Edits to a minibinder against the Gordonia acyl-coenzyme A thioesterase THEM4

Target, THEM4: MGVKHELELPANLEPMTRHPKVPGPGEPMRVHHSMCFGCGLDAPVGLRLNVTAGEDFCVTATMPVVDWMQGGPGVIHGGILSAAFDEVMGNASILIGVPVVTVNLEIDYAKPIPLGSTLRFTAEVLGKSGRKVYVRSQAYLDGFEAPVAAAYGIFVEINLRKHFEGYKEGAVKAPQG

Starting binder, 63 residues: VSQRPGESLAEFQRRFMELFRDFLRDEFGRLITDEQIDEFLREYPNADEDDLLFRASMRFFHQ

This is the structural model for those sequences.
């Protein structure tokens, strides 16, 4: 086991259901625009994550590790890997229909990840408590059964509908700064 | 947003989409560029309010 972080969850996780409009198991998540840094295929520089909806509250993803992602000689930069975890874990929260922002992201780096490899990710929503959404993720390389890295994240729900309701009620076009 | 007396469905949809465009720009313009907003709205030209809110949430607020 290369991952040392223990997951700590609140005692009072709420029941969860999949949102009825999210991609079904086996379908690509592809909900972000084409220029998204994390998954956009048209972005001039980006991670090119390929995220697929899984069963329950899981997603899977793949990411080729290319030369510009280098940190130490011949291996991925730890910061690039953290951006990948953030994107994949945020995609998992889409399954419960909850738009979120990242509040905390903890990562255990178990093995160096060579340039030229392909990372495979799993991410799972563990639960929701109030506005906090708890997500776990693991990254794998071919030839290793154990994860090469893992992450635990706390995300906080934002309420876009409430924002829009307020905007409609006060809607007067104002100059933008 | 409600359709006005005498307003066609097409006119209403254009006015609604402009309102939603202004909403994203005014409230989240530091996070979302005009180009990203325009591309998103072109992808969902006939979305109603509930659907557009769901799609925008997933597109832009996935941290």
């Amino acid at each position: 086991m290369g991952v040392k972080h223990e997951l700590e969850l609140p005692a009072n996780l709420e029941p969860m259901t999949r949102h009825p409009k999210v991609p079904g198991p086996g379908e690509p998540m592809r909900v972000h625009h084409s220029m998204c840094f994390g998954c956009g295929l048209d972005a001039p520089v980006g991670l090119r994550l390929n995220v697929t909806a899984g069963e329950d509250f899981c997603v899977t993803a793949t990411m080729p590790v290319v030369d510009w992602m280098q940190g130490g000689p011949g291996v991925i930069h730890g910061g690039i890997l953290s951006a990948a975890f953030d994107e994949v874990m945020g995609n998992a929260s889409i399954l419960i229909g909850v738009p979120v922002v990242t509040v905390n992201l903890e990562i255990d780096y178990a093995k160096p990840i060579p340039l030229g490899s392909t990372l495979r990710f799993t991410a799972e929503v563990l639960g929701k408590s109030g506005r906090k959404v708890y997500v776990r993720s693991q990254a794998y390389l071919d030839g290793f059964e154990a994860p090469v890295a893992a992450a635990y994240g706390i995300f906080v729900e934002i309420n876009l509908r409430k924002h829009f309701e307020g905007y409609k009620e006060g809607a007067v076009k104002a100059p933008q700064g | 947003v409600s359709q006005r007396p005498g307003e066609s469905l097409a006119e209403f949809q254009r006015r609604f989409m402009e309102l939603f465009r202004d909403f994203l720009r005014d409230e989240f313009g530091r996070l979302i560029t005009d180009e990203q907003i325009d591309e998103f709205l072109r992808e969902y030209p006939n979305a109603d309010e509930d659907d557009l809110l769901f799609r925008a949430s997933m597109r832009f607020f996935h941290q």

The site combined a helical stretch of the target, from Leu160 to Lys168, with loops carrying Lys21, Val31 to His33, and Pro99. The binder's first helix lay against the helical stretch, while its third helix and tail reached across to the loops. Every statement about binding came from a prediction, with structures and outcomes alike computed rather than measured. Each round edited the best design so far, called the template, and was compared with it.

Round 1. Gln36 to Asp, in the binder's second helix, was predicted to be tolerated. The glutamine had hydrogen-bonded to target His33 and rested against it, whereas the shorter aspartate made no lasting contact. That hydrogen bond therefore appeared dispensable. The starting design remained the template.

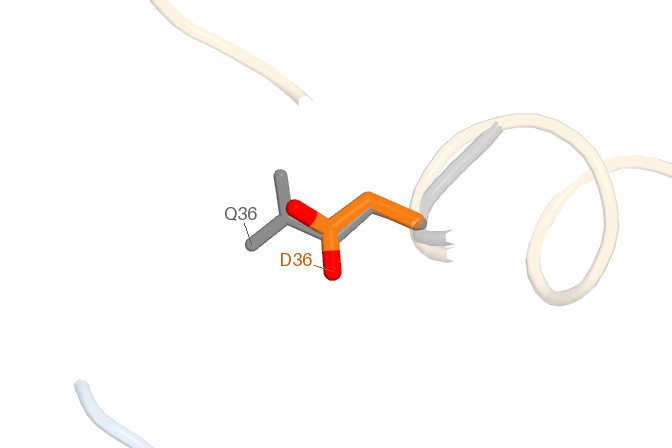
Gln36 to Asp, with the old binder overlaid on the new pose and no target residue near enough to draw; close-ups show old side chains in gray, new ones in orange and target residues in blue. Throughout, dashed lines are the polar contacts of just the one model drawn; the description keeps to bonds found in a majority of the models.

Round 2. Glu35 to Arg, also in the second helix, left predicted affinity about level. Neither side chain engaged the target consistently, which probably explained why a full reversal of charge mattered so little. The edit was not kept.

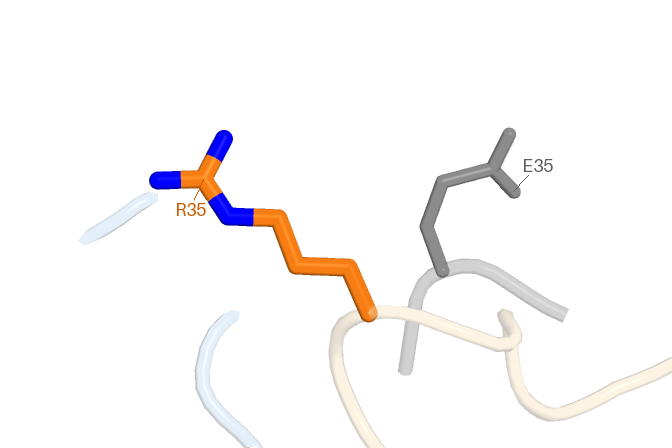
Glu35 to Arg, with no target residue within drawing range.

Round 3. Phe61 to Met, in the binder's tail, was predicted to be harmless. Methionine lay against target Ile158 and Leu160 just as the ring had, suggesting that a long, flexible nonpolar chain could cover this hydrophobic patch. Elsewhere, binder Glu27 left target Tyr167 and hydrogen-bonded to target His163. The template kept Phe61.

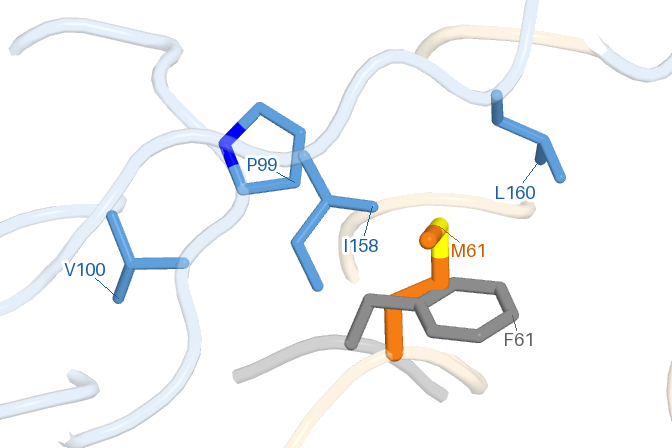
Phe61 to Met, beside target Pro99, Val100, Ile158 and Leu160.

Round 4. Phe16 to Ile, in the first helix, was expected neither to help nor to hurt. The isoleucine gave up the ring's contact with target Phe164. Binder Leu19, Phe20 and Phe23 also bordered that residue in the template, so one partner may have been expendable. The edit was set aside.

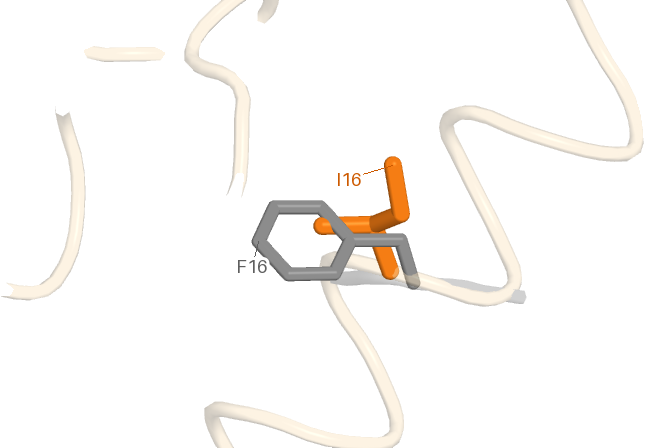
Phe16 to Ile, with the old binder superposed on the new pose and no target residue close enough to show.

Round 5. Arg30 to Ile, in the loop after the first helix, was predicted to improve binding greatly. Neither residue made a steady contact with the target, so direct contacts did not explain the gain. Elsewhere, binder Arg55 gained a hydrogen bond to the backbone of target Lys21, and binder Phe61 reached target Val101. Binder Glu49, Leu53 and Ser57 loosened from target Phe164, Leu160 and Pro99, respectively. The isoleucine may have altered the loop and, through it, the seating of the binder. This design became the template.

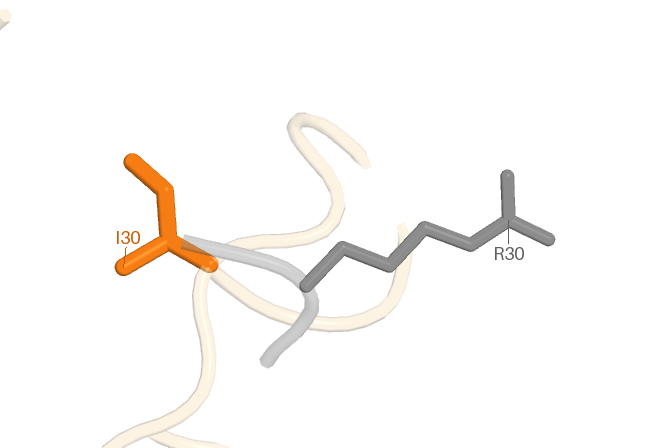
Arg30 to Ile, with the old binder laid over the new pose and no target residue near enough to appear.

Round 6. Phe28 to Ile, in the first helix, together with Phe61 to His was predicted to be severely damaging. Ile28 still met target Leu160. His61 retained target Pro99 and Leu160 but lost Val101 and Ile158, and a smaller, more polar ring plausibly suited that nonpolar surface poorly. The two edits could not be separated, and both were discarded.

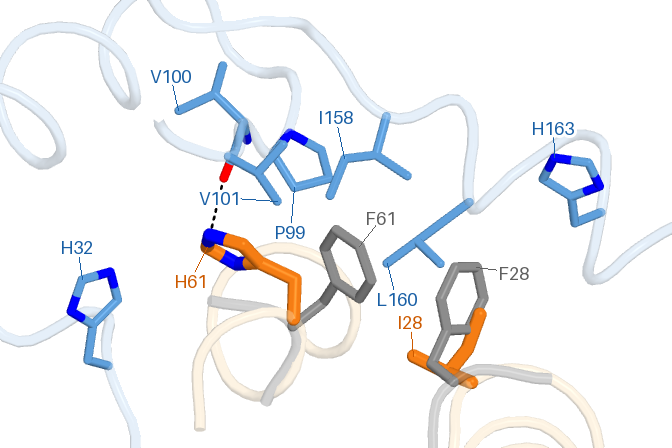
Phe28 to Ile and Phe61 to His, among target His32, Pro99, Val100, Val101, Ile158, Leu160 and His163.

Round 7. With Phe61 to Gly alone, predicted affinity fell. The ring had covered target Pro99, Val101, Ile158 and Leu160, whereas glycine lost Val101 and only grazed the others. Binder His62 also parted from target Cys36. Taken with the tolerated methionine, this suggested a need for nonpolar bulk at position 61, although glycine may also have made the tail more mobile. Phe61 was retained.

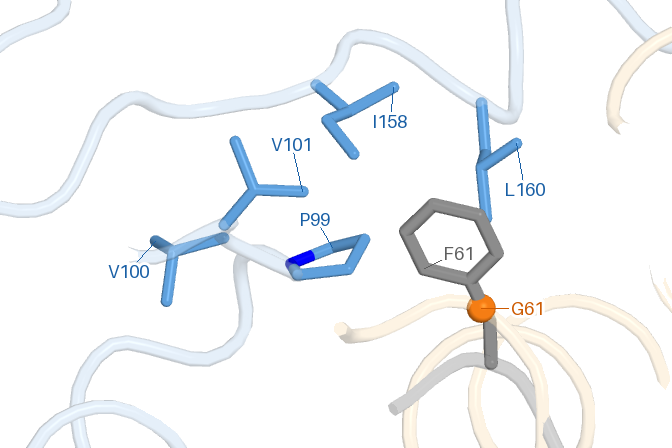
Phe61 to Gly, facing target Pro99, Val100, Val101, Ile158 and Leu160.

Round 8. Glu27 to Lys, in the first helix, was predicted to be tolerated. Both residues leaned on target Tyr167. The contact probably used the methylene groups common to the two side chains, making the terminal charge unimportant. The template was unchanged.

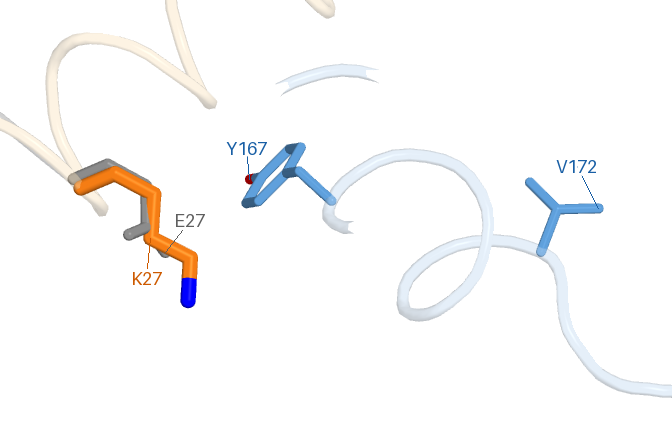
Glu27 to Lys, near target Tyr167 and Val172.

Round 9. Ser57 to Gly and Arg59 to Tyr, both in the third helix, were together expected to hurt. Position 57 only brushed target Pro99 and Leu160 before and after. Tyr59 kept the contacts with target His32 and His33 and formed backbone-to-backbone hydrogen bonds with Val31 and His33, but lacked the arginine's packing against Val31. That loss, or glycine's tendency to weaken a helix, could have been responsible. Neither edit was carried forward.

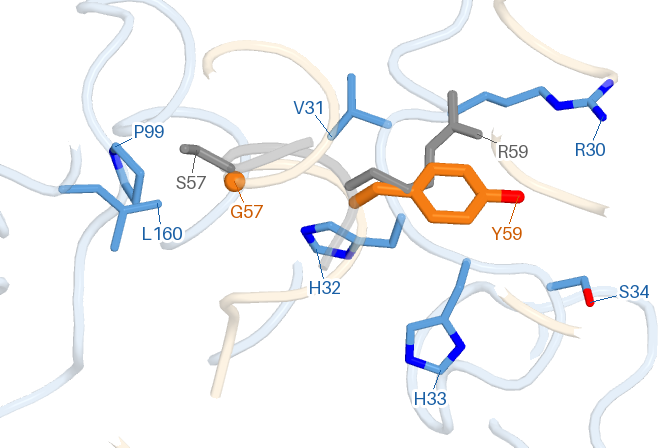
Ser57 to Gly and Arg59 to Tyr, with target Arg30 to Ser34, Pro99 and Leu160.

Round 10. Val1 to Met, at the binder's amino terminus, combined with Arg59 to Met was predicted to be advantageous. Met1 kept target Lys168 but not Phe164. Met59 gave up the arginine's hydrogen bond and packing with target Val31, while preserving contact with His32 and His33 and the backbone hydrogen bond to His33. An uncharged, flexible chain may have suited the histidine pair, but the contacts showed only losses and neither edit was isolated. Both entered the template.

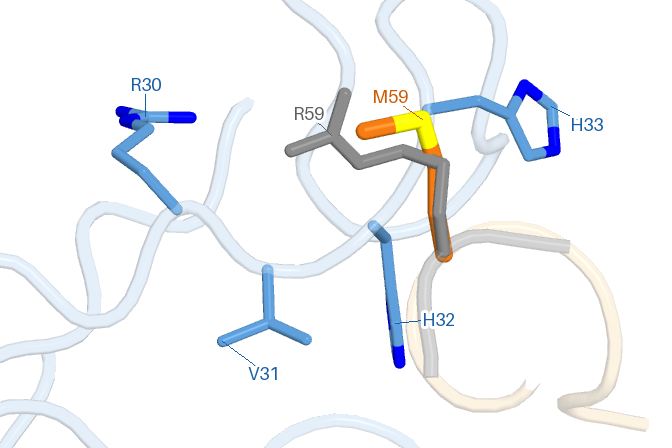
Arg59 to Met, alongside target Arg30, Val31, His32 and His33.

Round 11. Leu53 to Met, in the third helix, paired with Phe61 to Leu was predicted to impair binding. Met53 extended the leucine's contact with target Arg161 to include Leu160 and Phe164, while Leu61 fell short of target Val101. Binder Phe20 gained target Leu160, and binder Glu49 moved its salt bridge from target Lys168 to Arg161. Thinner coverage at position 61 may have outweighed the new packing, though either edit could have contributed. Both were dropped.

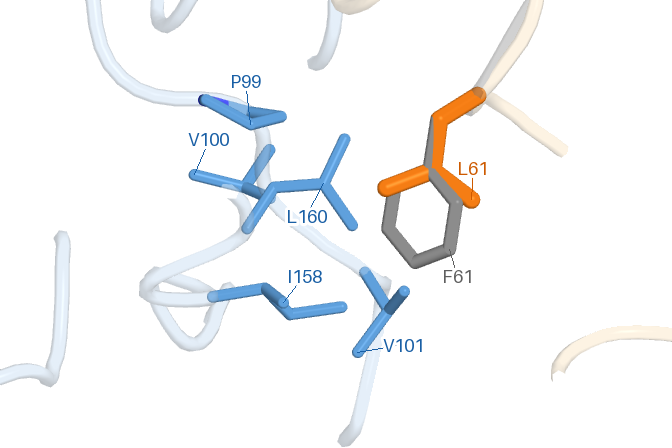
Phe61 to Leu, against target Pro99, Val100, Val101, Ile158 and Leu160.

Round 12. Glu49 to Lys with Met59 to Leu, both in the third helix, was predicted to be harmful. Lys49 escaped the like charge of target Glu165 but forfeited the salt bridge to target Lys168 and found no replacement. The branched Leu59 held target His32 only, losing both packing and the backbone hydrogen bond at His33. Binder His62 also left target Cys36. Any of these losses might have mattered, and the template stood.

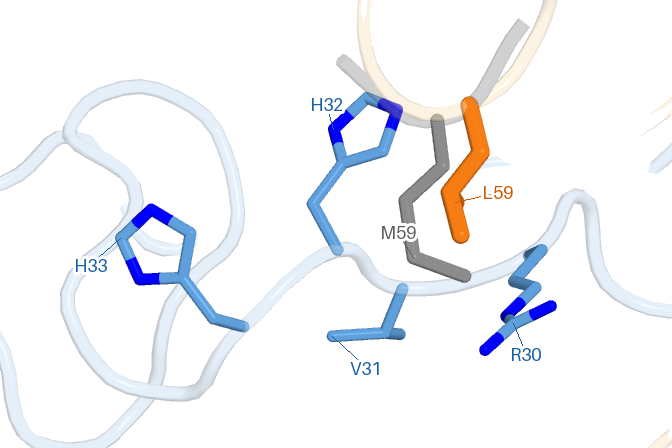
Met59 to Leu, next to target Arg30, Val31, His32 and His33.

Round 13. Leu53 to Phe was expected to help. Where leucine had met only target Arg161, the ring spanned Leu160, Arg161 and Phe164, and binder Glu49 again switched its salt bridge from target Lys168 to Arg161. A broad aromatic face probably suited a patch made of a leucine, an arginine's aliphatic stem and another ring. Met53 had reached the same residues in round 11, but alongside Leu61, so any special need for aromaticity remained unproven. Phe53 joined the template.

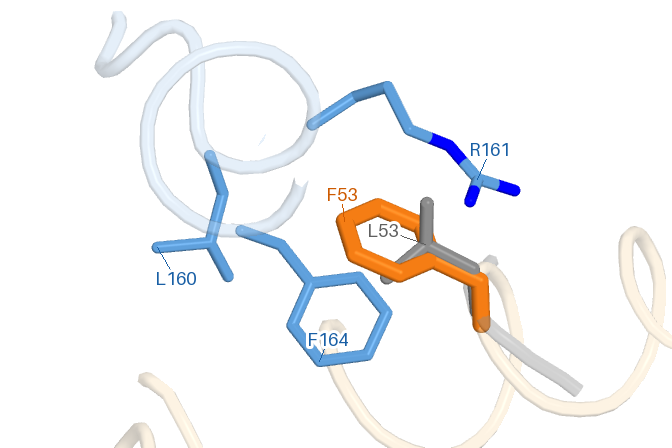
Leu53 to Phe, with target Leu160, Arg161 and Phe164.

Round 14. When Phe53 to Leu was combined with Gln63 to Ala, at the end of the tail, predicted affinity fell. Leu53 kept target Arg161 and Phe164 but lost Leu160. Ala63 gave up the glutamine's contact with target Val101 and only skimmed target Asp86 and Thr102. Undoing the previous gain could have accounted for the decline, leaving the effect of Ala63 unknown. Neither edit was adopted.

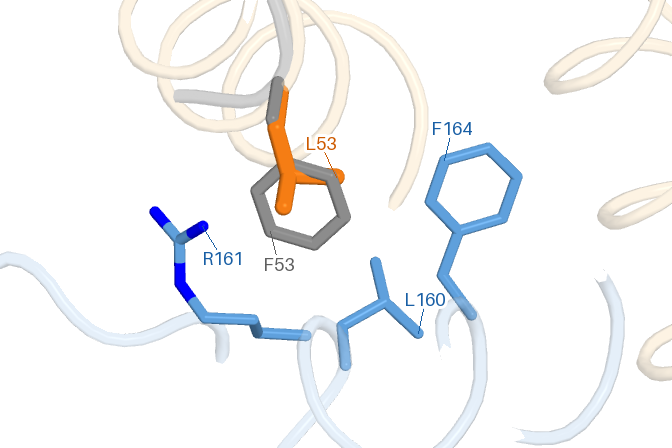
Phe53 to Leu, beside target Leu160, Arg161 and Phe164.

Round 15. Phe23 to Leu, in the first helix, and Met58 to Ile, in the third, were jointly predicted to be damaging. Leu23 kept target His163, Phe164 and Tyr167 but no longer reached Leu160. Ile58 held target Val31 and Ile94 while losing Gly97, Val98 and Pro99. Binder Gln63 also left target Val101, and new contacts from binder Met1, Phe20 and Asp22 apparently did not compensate. Both replacements seemed too short for their sites, although their shares were unresolved. The template was retained.

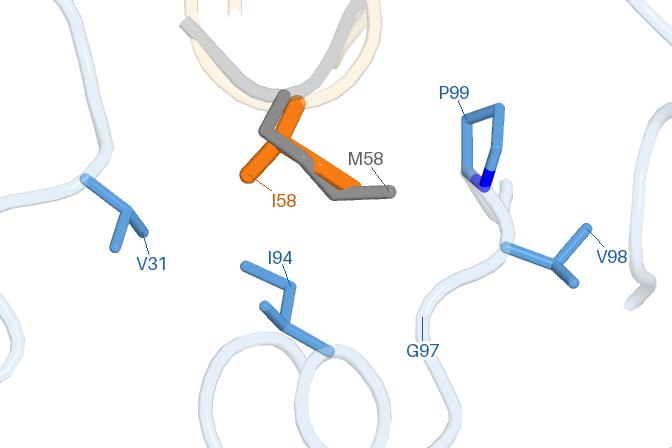
Met58 to Ile, among target Val31, Ile94, Gly97, Val98 and Pro99.

Round 16. Met1 to Asp was predicted to be harmless. Both residues made only a glancing approach to target Lys168, and the aspartate formed no salt bridge with it. Binder Gln63 lost target Val101 without evident cost. This indifference hinted that round 10 owed more to Met59, without proving it. Met1 stayed.

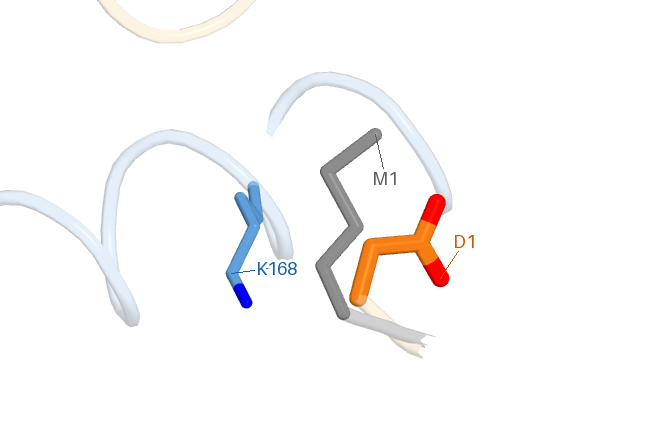
Met1 to Asp, near target Lys168.

Round 17. Glu27 to Gly with Phe60 to Leu, at the end of the third helix, was predicted to impair binding. Gly27 lost target Tyr167, and Leu60 scarcely reached target His33, on which the ring had rested. Binder Met58 lost target Val31, while binder Met59 lost its backbone hydrogen bond to target His33 and binder His62 its packing there. The binder seemed to have loosened from this loop, though glycine could also have destabilized the first helix. Both edits were rejected.

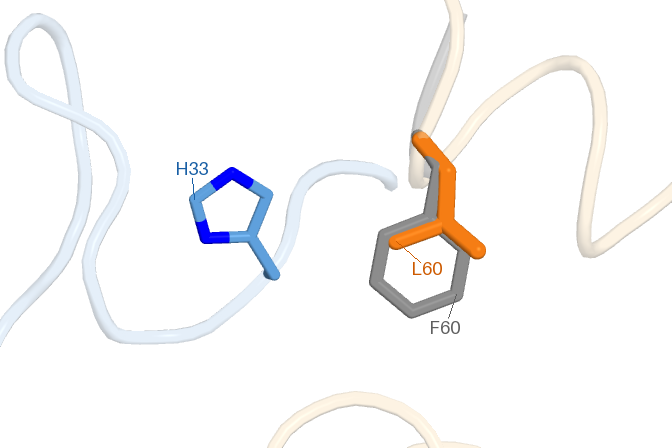
Phe60 to Leu, facing target His33.

The best design was that of round 13, carrying Val1 to Met, Arg30 to Ile, Leu53 to Phe and Arg59 to Met. Its predicted binding was far better than that of the starting design, and its interface was modelled with confidence.

Final binder: MSQRPGESLAEFQRRFMELFRDFLRDEFGILITDEQIDEFLREYPNADEDDLFFRASMMFFHQ

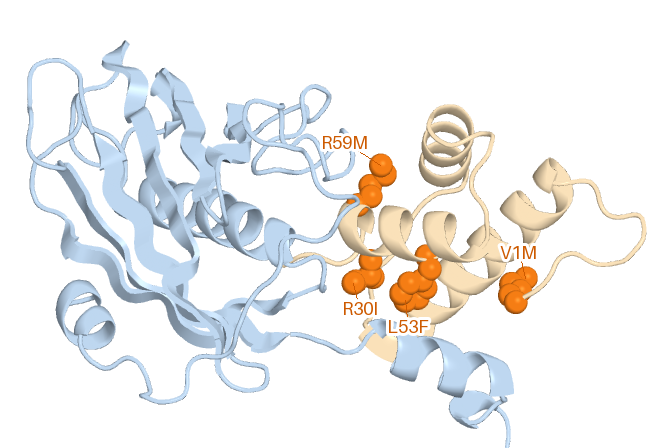
The whole final complex, with the target in pale blue, the binder in pale orange and side chains that differ from the start as orange spheres.

Overall, the predictions favored large nonpolar side chains across the target's hydrophobic surface. The clearest cases were binder Phe53, over target Leu160, Arg161 and Phe164, and binder Phe61, over target Pro99, Val101, Ile158 and Leu160. Methionine was tolerated at position 61 in the starting design. Isoleucine in place of arginine at binder position 30 gave the largest predicted gain despite lying outside the interface.

Paired edits gave weaker support for binder Phe23 against the target's helical stretch, a long Met58 reaching from target Val31 to Pro99, and Met59 and Phe60 at the target's histidine pair. Acidic binder residues 49 and 50 paired with target Arg161, and 51 with target Lys21, although none was tested alone. Binder positions 1, 16, 27, 35 and 36 each accepted a substitution with little predicted effect.

The predictions disfavored glycine at binder position 61 and, less certainly because other edits accompanied them, histidine or leucine there, shorter side chains at 23, 28, 58 and 60, tyrosine or leucine at 59, lysine at 49, and glycine at the helical positions 27 and 57.